Interviewer: A tryptophan sits on a strand of this site, amid charged side chains. It belongs to ribosomal RNA large subunit methyltransferase H from Betaproteobacteria, possibly one domain of it, and the binder is a nanobody.

The target sequence is: MRSLVLSLGHRPAAWIDEACKQYSSRLPKDWEIQWRELRAEPRSPSSPACQYMLREAQRIETSLQSGSFVMVALDERGSRLNSLQFAAQCGKWHEQGEQPAFVIGGADGLHPRIRDQAKLNLQLSSFTLPHGLVRVVIAEQLFRAWSILQQHPYHRA

The starting nanobody is: QVQLVESVGGLVQPGDSLRLSCAASGPLSSLKVVAWFRQVPGKEREFVSHIQSDGYTDYADSVEGRFTISRDSAKRTVYLQMNTLAPEDTAAYYCAAVGSFPLRADEPKSYDSWGQGTLVTVSS

The two are predicted to dock like this:
């Protein structure tokens, strides 16, 4: 199962890059994570947030035209999955030859049209997480999901 | 590690077009990202464009709409079509590649294979 992680917003700190590599480098090639960083819309005090969110949604849609993706919106109001349930979902995508695209919104979150299009709206945590840390969580959870499906010792930690 | 060879650059007039090519010693299928960077003497290498193995492309703001990156897997070659060239585009252009998806495709440290560079000069 190859996956795409699509992020909007500012460049994360360098430790985020290293933390993501700690997990992504351990995945087999058929589980490779593809990273995409889209420019967030410049904010103006005179413009409403929904206008920036709509333009960002259009960039997300354009970016996903490069392939056949199952859109997974990362949404604080999304479905709650534990690690076993997430691994089971990854197993289904893997068996069906599907590639999930995990979409991380900008500072104001995702436009509703992205949440409405998504095959899955996923809540990563009941805690609010900074967007940089969300990338690390996704990388770790994808590695954990693979380890569960392979019965690899990592998942017991 | 793949060997990368850029085409000969050139001296052009403002508004002209130029196409750079980057030939790879191995199949493009082994490369997840191929990028172009440029460098003015005394400055750091600047991101220009990249193309990913699934066809996704991105551009620096300074070149978006004027430059187009493309690939030809049969010829093992990546191209940079540079239109509407301006004196600000004068630089040494470098092709770079990597066999895994980096977190940041716009940073030189993400790439492990580099061409020798080719000079493009846009006269005033």

How should I read the results?

Designer: Every structure and every shift in binding is computed from predicted interfaces, and none is measured. Numbering runs sequentially along each chain, with no antibody scheme. Each trial modifies the incumbent, the best design so far, and is compared with it.

Interviewer: What happens when the binder's Lys32 goes to Arg and Asp54 to Tyr?

Designer: The modelled interaction gets much weaker, with no reliable pose. Lys32, in CDR1, has a salt bridge to the target's Glu32. Asp54, in CDR2, pairs with the target's Arg36 and hydrogen-bonds to its Gln34. Tyrosine gives up that negative charge, a plausible cost, though either change could be responsible.

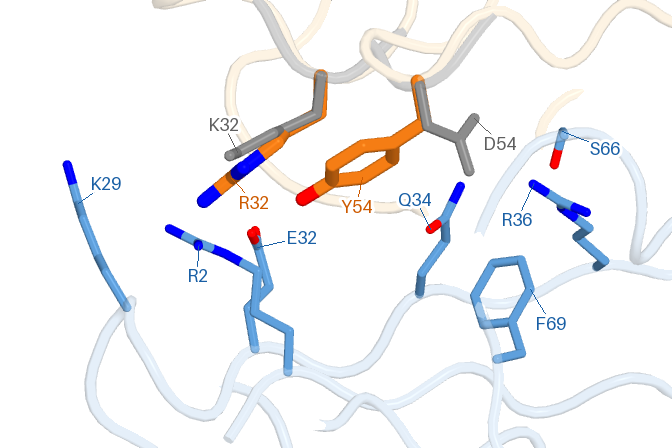
Lys32 to Arg and Asp54 to Tyr on the earlier pose near target Glu32, Gln34 and Arg36, with old side chains gray, new ones orange and target residues blue. The close-ups each come from a single predicted structure, whose polar contacts are dashed; only those that persist from model to model count as bonds in the text.

Interviewer: And in the binder's CDR3, Ser100 to Asp with Leu103 to Tyr?

Designer: That comes out behind in the prediction, and its placement is uncertain. Ser100 only grazes the target's Glu32, which might repel an aspartate. Leu103 rests against the target's Ile16, Asp17, Trp35 and Arg135, where a hydroxyl may be hard to accommodate. The two effects can't be separated.

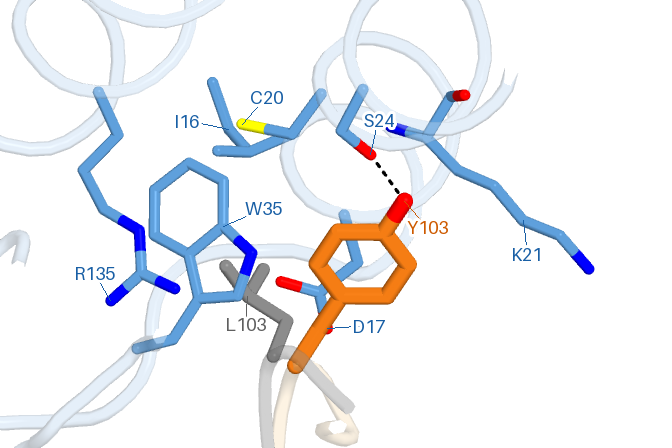
Leu103 to Tyr beside target Ile16, Asp17, Trp35 and Arg135.

Interviewer: Take Asp54 to Gln and Arg104 to Asn on the binder.

Designer: The modelled interface deteriorates sharply, leaving no dependable pose. Glutamine can hydrogen-bond but cannot keep the salt bridge to the target's Arg36. Asparagine relieves a like-charge encounter with the target's Arg11, yet may be too short to preserve the packing there and on neighbouring Pro12.

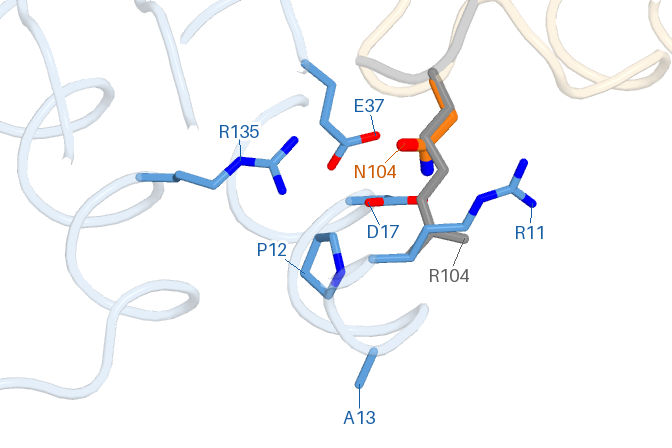
Arg104 to Asn on the earlier pose, near target Arg11 and Pro12.

Interviewer: What about the binder's Tyr59 to Arg and Leu103 to Ser?

Designer: The modelled interaction gets weaker, and the complex can't be placed with confidence. Tyr59, in CDR2, hydrogen-bonds through its backbone to the target's Arg39, so arginine could bring like charges together. Serine removes most of the greasy surface that meets the target's Trp35. Either might hurt.

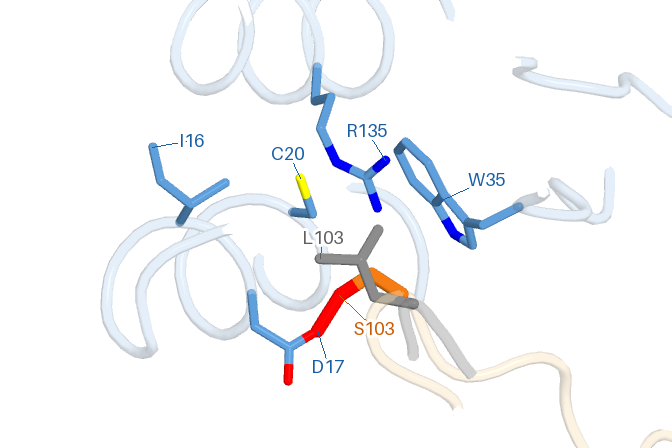
Leu103 to Ser beside target Ile16, Asp17 and Trp35.

Interviewer: How do Val98 to Thr and Arg104 to Tyr fare in the binder's CDR3?

Designer: The modelled interface improves, and both changes enter the incumbent. Position 98 has no lasting target contact before or after. Tyr104 removes the positive charge beside the target's Arg11, packs against Arg11, Asp17 and Glu37, and hydrogen-bonds to Asp17 and Arg135. A neutral ring with a polar tip seems suited to these mixed charges, although the threonine may contribute indirectly.

Elsewhere, the binder's Asp54 gains a hydrogen bond to the target's Ser66, and Phe101 a backbone one to the target's Glu32. Leu103 trades the target's Arg135 for Lys21.

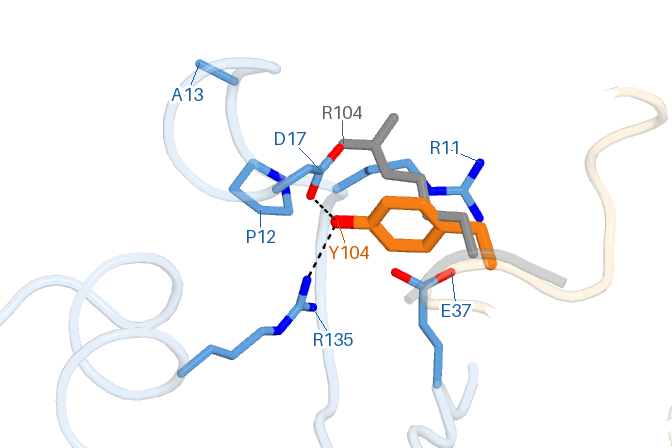
Arg104 to Tyr among target Arg11, Asp17, Glu37 and Arg135.

Interviewer: Suppose the binder's Tyr104 goes to Phe and Asp106 to Pro.

Designer: The prediction is about level, so the incumbent stays. Phenylalanine loses the hydrogen bonds but packs on the target's His10, Arg11, Pro12 and Glu37. Proline gives up a salt bridge to Arg11, and the binder's Asp58 loses one to the target's Arg39. New packing, including Leu103 against the target's Ile16, may compensate.

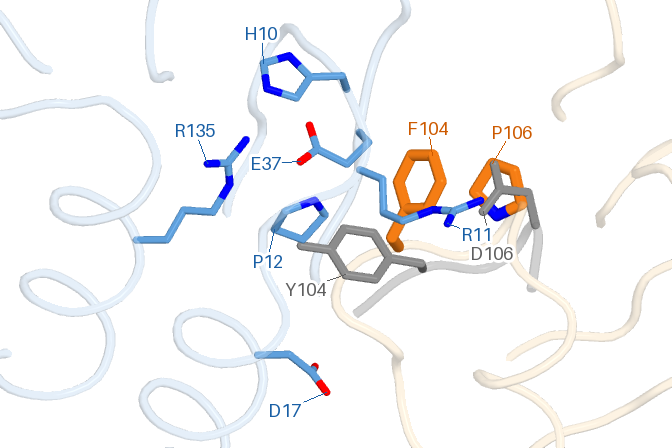
Tyr104 to Phe and Asp106 to Pro near target His10, Arg11, Pro12 and Glu37.

Interviewer: What of Asp54 to Asn with Phe101 to Gln in the binder?

Designer: It falls far behind in the prediction, without a trustworthy pose. Asparagine keeps the shape of aspartate but lacks the charge that pairs with the target's Arg36. Glutamine replaces a CDR3 ring lying against the target's Glu32 and Gln34. Both losses could matter.

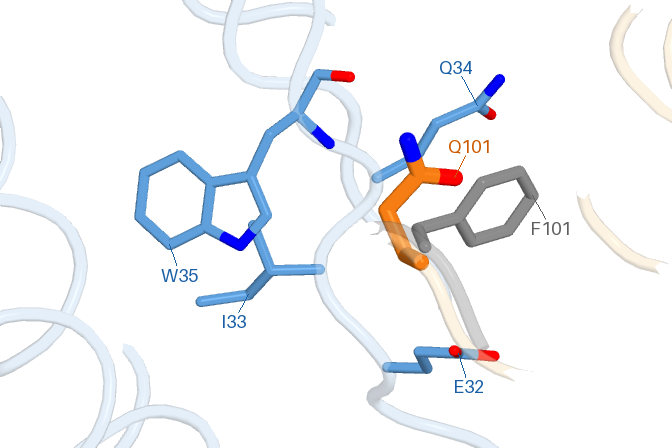
Phe101 to Gln on the earlier pose, near target Glu32 and Gln34.

Interviewer: And the binder's Tyr104 to His, alone?

Designer: The modelled interaction is essentially unchanged, and tyrosine stays. Histidine packs against the same target residues, Arg11, Asp17 and Glu37, and hydrogen-bonds to each, while losing the bond to Arg135. Together with the phenylalanine result, this suggests that a ring matters more than any particular hydrogen bond.

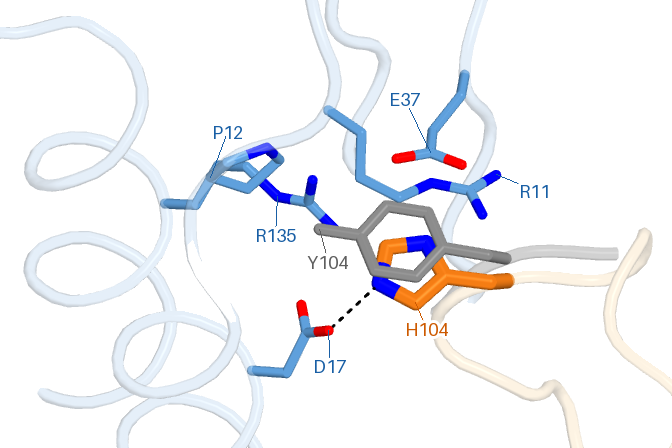
Tyr104 to His among target Arg11, Asp17, Glu37 and Arg135.

Interviewer: What does Phe101 to Ile do in the binder?

Designer: The modelled interface deteriorates badly, and no convincing pose emerges. As a lone change, it shows that hydrophobicity is not enough here in the prediction. A flat ring probably lies across the target's Glu32 and Gln34 in a way that branched isoleucine cannot, and branching might also disturb the backbone hydrogen bond.

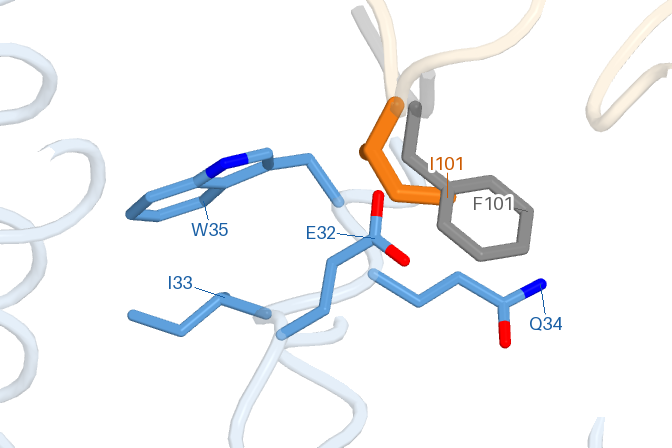
Phe101 to Ile on the earlier pose, near target Glu32, Ile33 and Gln34.

Interviewer: How about the binder's Tyr59 to Gln and Leu103 to Phe?

Designer: This pair comes out ahead in the prediction and becomes the incumbent. Phe103 keeps leucine's contacts with the target's Asp17, Lys21 and Trp35 and adds Cys20, plausibly filling the space between helix and strand more fully. Gln59 only brushes the target's Arg39. The binder's Glu64 loses its salt bridge to Arg39, and Asp54 its hydrogen bond to the target's Gln34. The contacts point toward the phenylalanine, but it isn't tested alone.

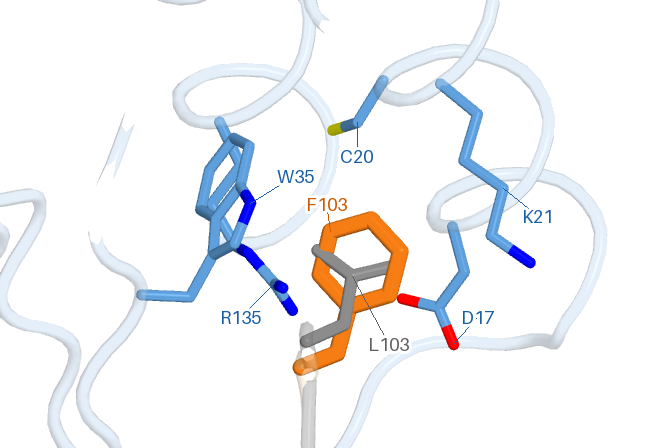
Leu103 to Phe against target Asp17, Cys20, Lys21 and Trp35.

Interviewer: Consider Phe103 to Tyr with Tyr104 to Glu on the binder.

Designer: A much weaker modelled interaction results, with the pose unresolved. Tyrosine adds a hydroxyl by the target's Cys20 and Trp35, where it may lack room or a partner. Glutamate removes the ring at 104 and puts negative charge near the target's Asp17 and Glu37. Blame can't be assigned to just one.

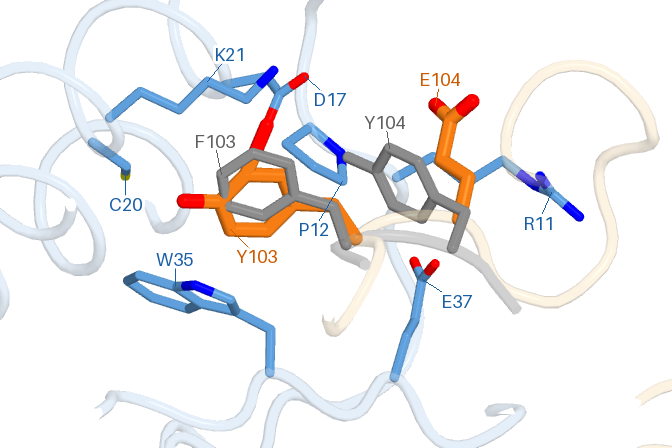
Phe103 to Tyr and Tyr104 to Glu near target Asp17, Cys20, Trp35 and Glu37.

Interviewer: What if the binder's Pro102 goes to Asn?

Designer: It lands far behind in the prediction, with no credible pose. Pro102 makes only glancing contact with the target's Trp35, so contacts don't explain this. Proline restricts the backbone, and I infer that it holds CDR3 in a shape that presents the phenylalanines on either side.

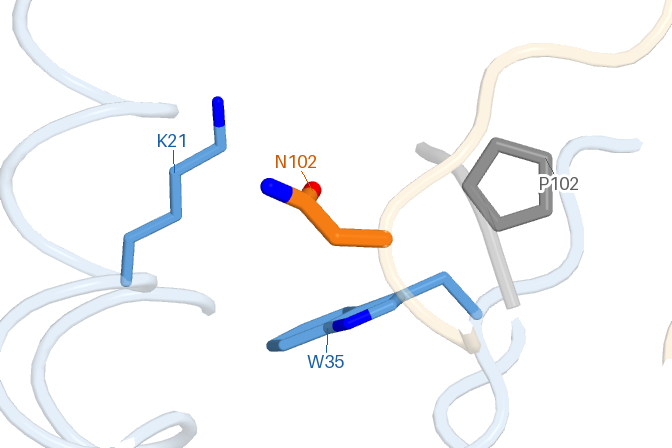
Pro102 to Asn on the earlier pose, near target Lys21 and Trp35.

Interviewer: And Asp54 to Glu in the binder?

Designer: The modelled interaction gets weaker. Glutamate keeps the salt bridge to the target's Arg36 and the hydrogen bond to Ser66, and even adds packing on Ser66 and a bond to Gln34. Those contacts don't account for the decline. Perhaps the longer, more flexible side chain costs more to hold in place.

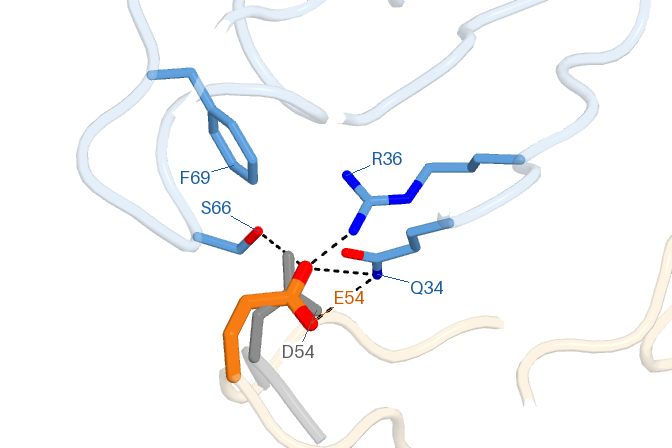
Asp54 to Glu beside target Gln34, Arg36 and Ser66.

Interviewer: What follows from the binder's Gln52 to Thr and Pro102 to Ile?

Designer: The modelled interface deteriorates severely, and the binder has no settled position. Gln52, in CDR2, hydrogen-bonds to the target's Gln34 and Arg36, which threonine may be too short to reach. Losing the proline may again loosen CDR3, though this pair doesn't isolate that effect.

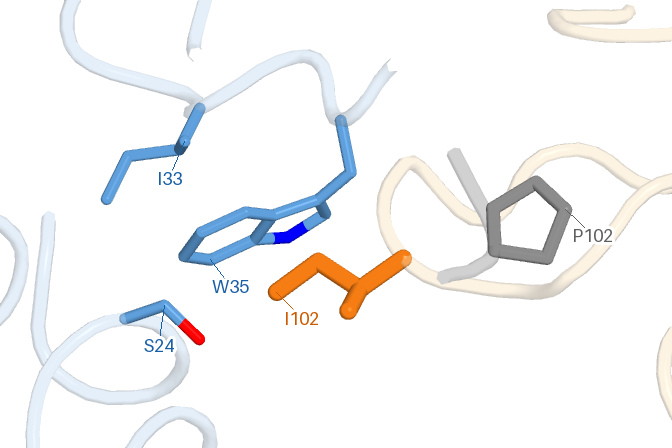
Pro102 to Ile on the earlier pose, near target Ser24, Ile33 and Trp35.

Interviewer: How does the binder do with Phe103 to Lys and Tyr104 to Gln?

Designer: It comes out well behind in the prediction, by a large margin and with no firm pose. Both rings go at once. Lysine brings positive charge near the target's Lys21 and offers less surface to Trp35. Glutamine can hydrogen-bond but lacks a broad face for the target's Arg11.

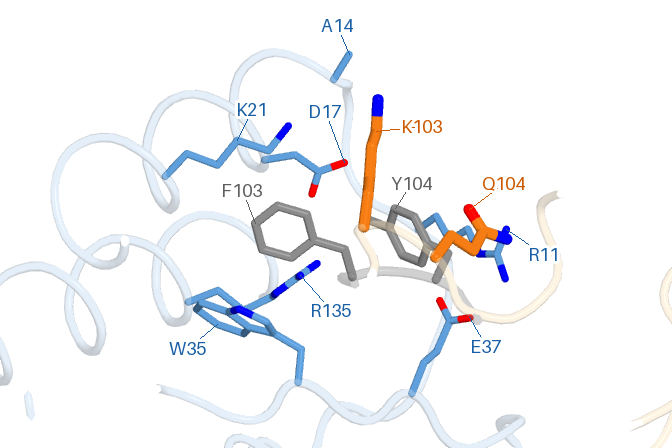
Phe103 to Lys and Tyr104 to Gln on the earlier pose, near target Arg11, Asp17, Lys21 and Trp35.

Interviewer: What about the binder's Gln52 to Glu?

Designer: The modelled interaction gets stronger, and the change is kept. Glutamate retains the hydrogen bond to the target's Gln34 and turns the one to Arg36 into a salt bridge. Since the shape hardly alters and nothing else is changed, the added charge is the likely reason.

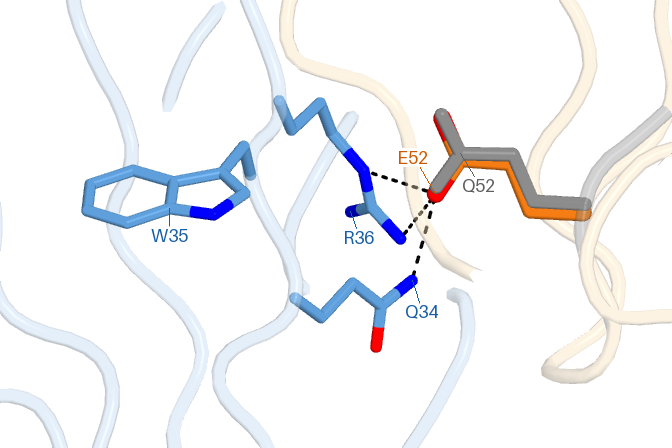
Gln52 to Glu beside target Gln34, Trp35 and Arg36.

Interviewer: Which design is best overall?

Designer: That one, carrying Gln52 to Glu, Tyr59 to Gln, Val98 to Thr, Leu103 to Phe and Arg104 to Tyr. It is far ahead of the start in the prediction, with a confidently modelled interface.

Its sequence is: QVQLVESVGGLVQPGDSLRLSCAASGPLSSLKVVAWFRQVPGKEREFVSHIESDGYTDQADSVEGRFTISRDSAKRTVYLQMNTLAPEDTAAYYCAATGSFPFYADEPKSYDSWGQGTLVTVSS

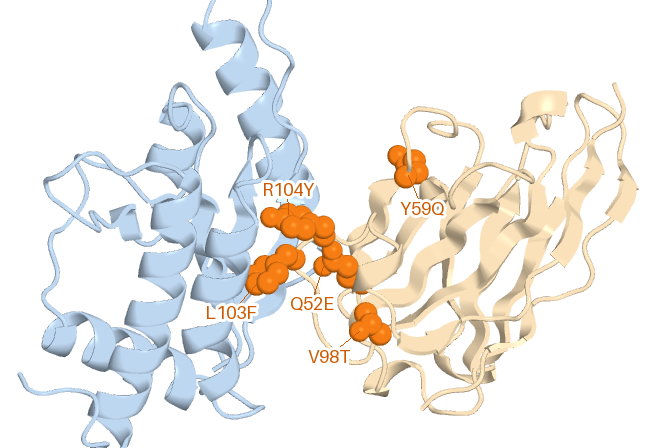
The whole final complex, target pale blue and binder pale orange, with side chains that differ from the start as orange spheres.

Interviewer: So what does this target want from a binder?

Designer: The predictions favor acidic side chains facing its arginines. The binder's Glu52 and Asp54 pair with the target's Arg36, Asp58 and Asp61 with Arg39, and Asp106 and Glu107 with Arg11, though Asp106 looks less essential.

They also favor a run of rings in CDR3: Phe101 against the target's Glu32 and Gln34, Pro102 apparently shaping the loop, and Phe103 against the target's Cys20, Lys21 and Trp35. At binder position 104, among the target's Arg11, Asp17 and Glu37, tyrosine and histidine do about equally well, and phenylalanine may too.

They argue against lengthening the binder's Asp54 or replacing Phe101 or Pro102. On the less certain evidence of paired changes, they also disfavor a neutral residue at 54, a polar or charged one at 103, and a side chain without a ring at 104.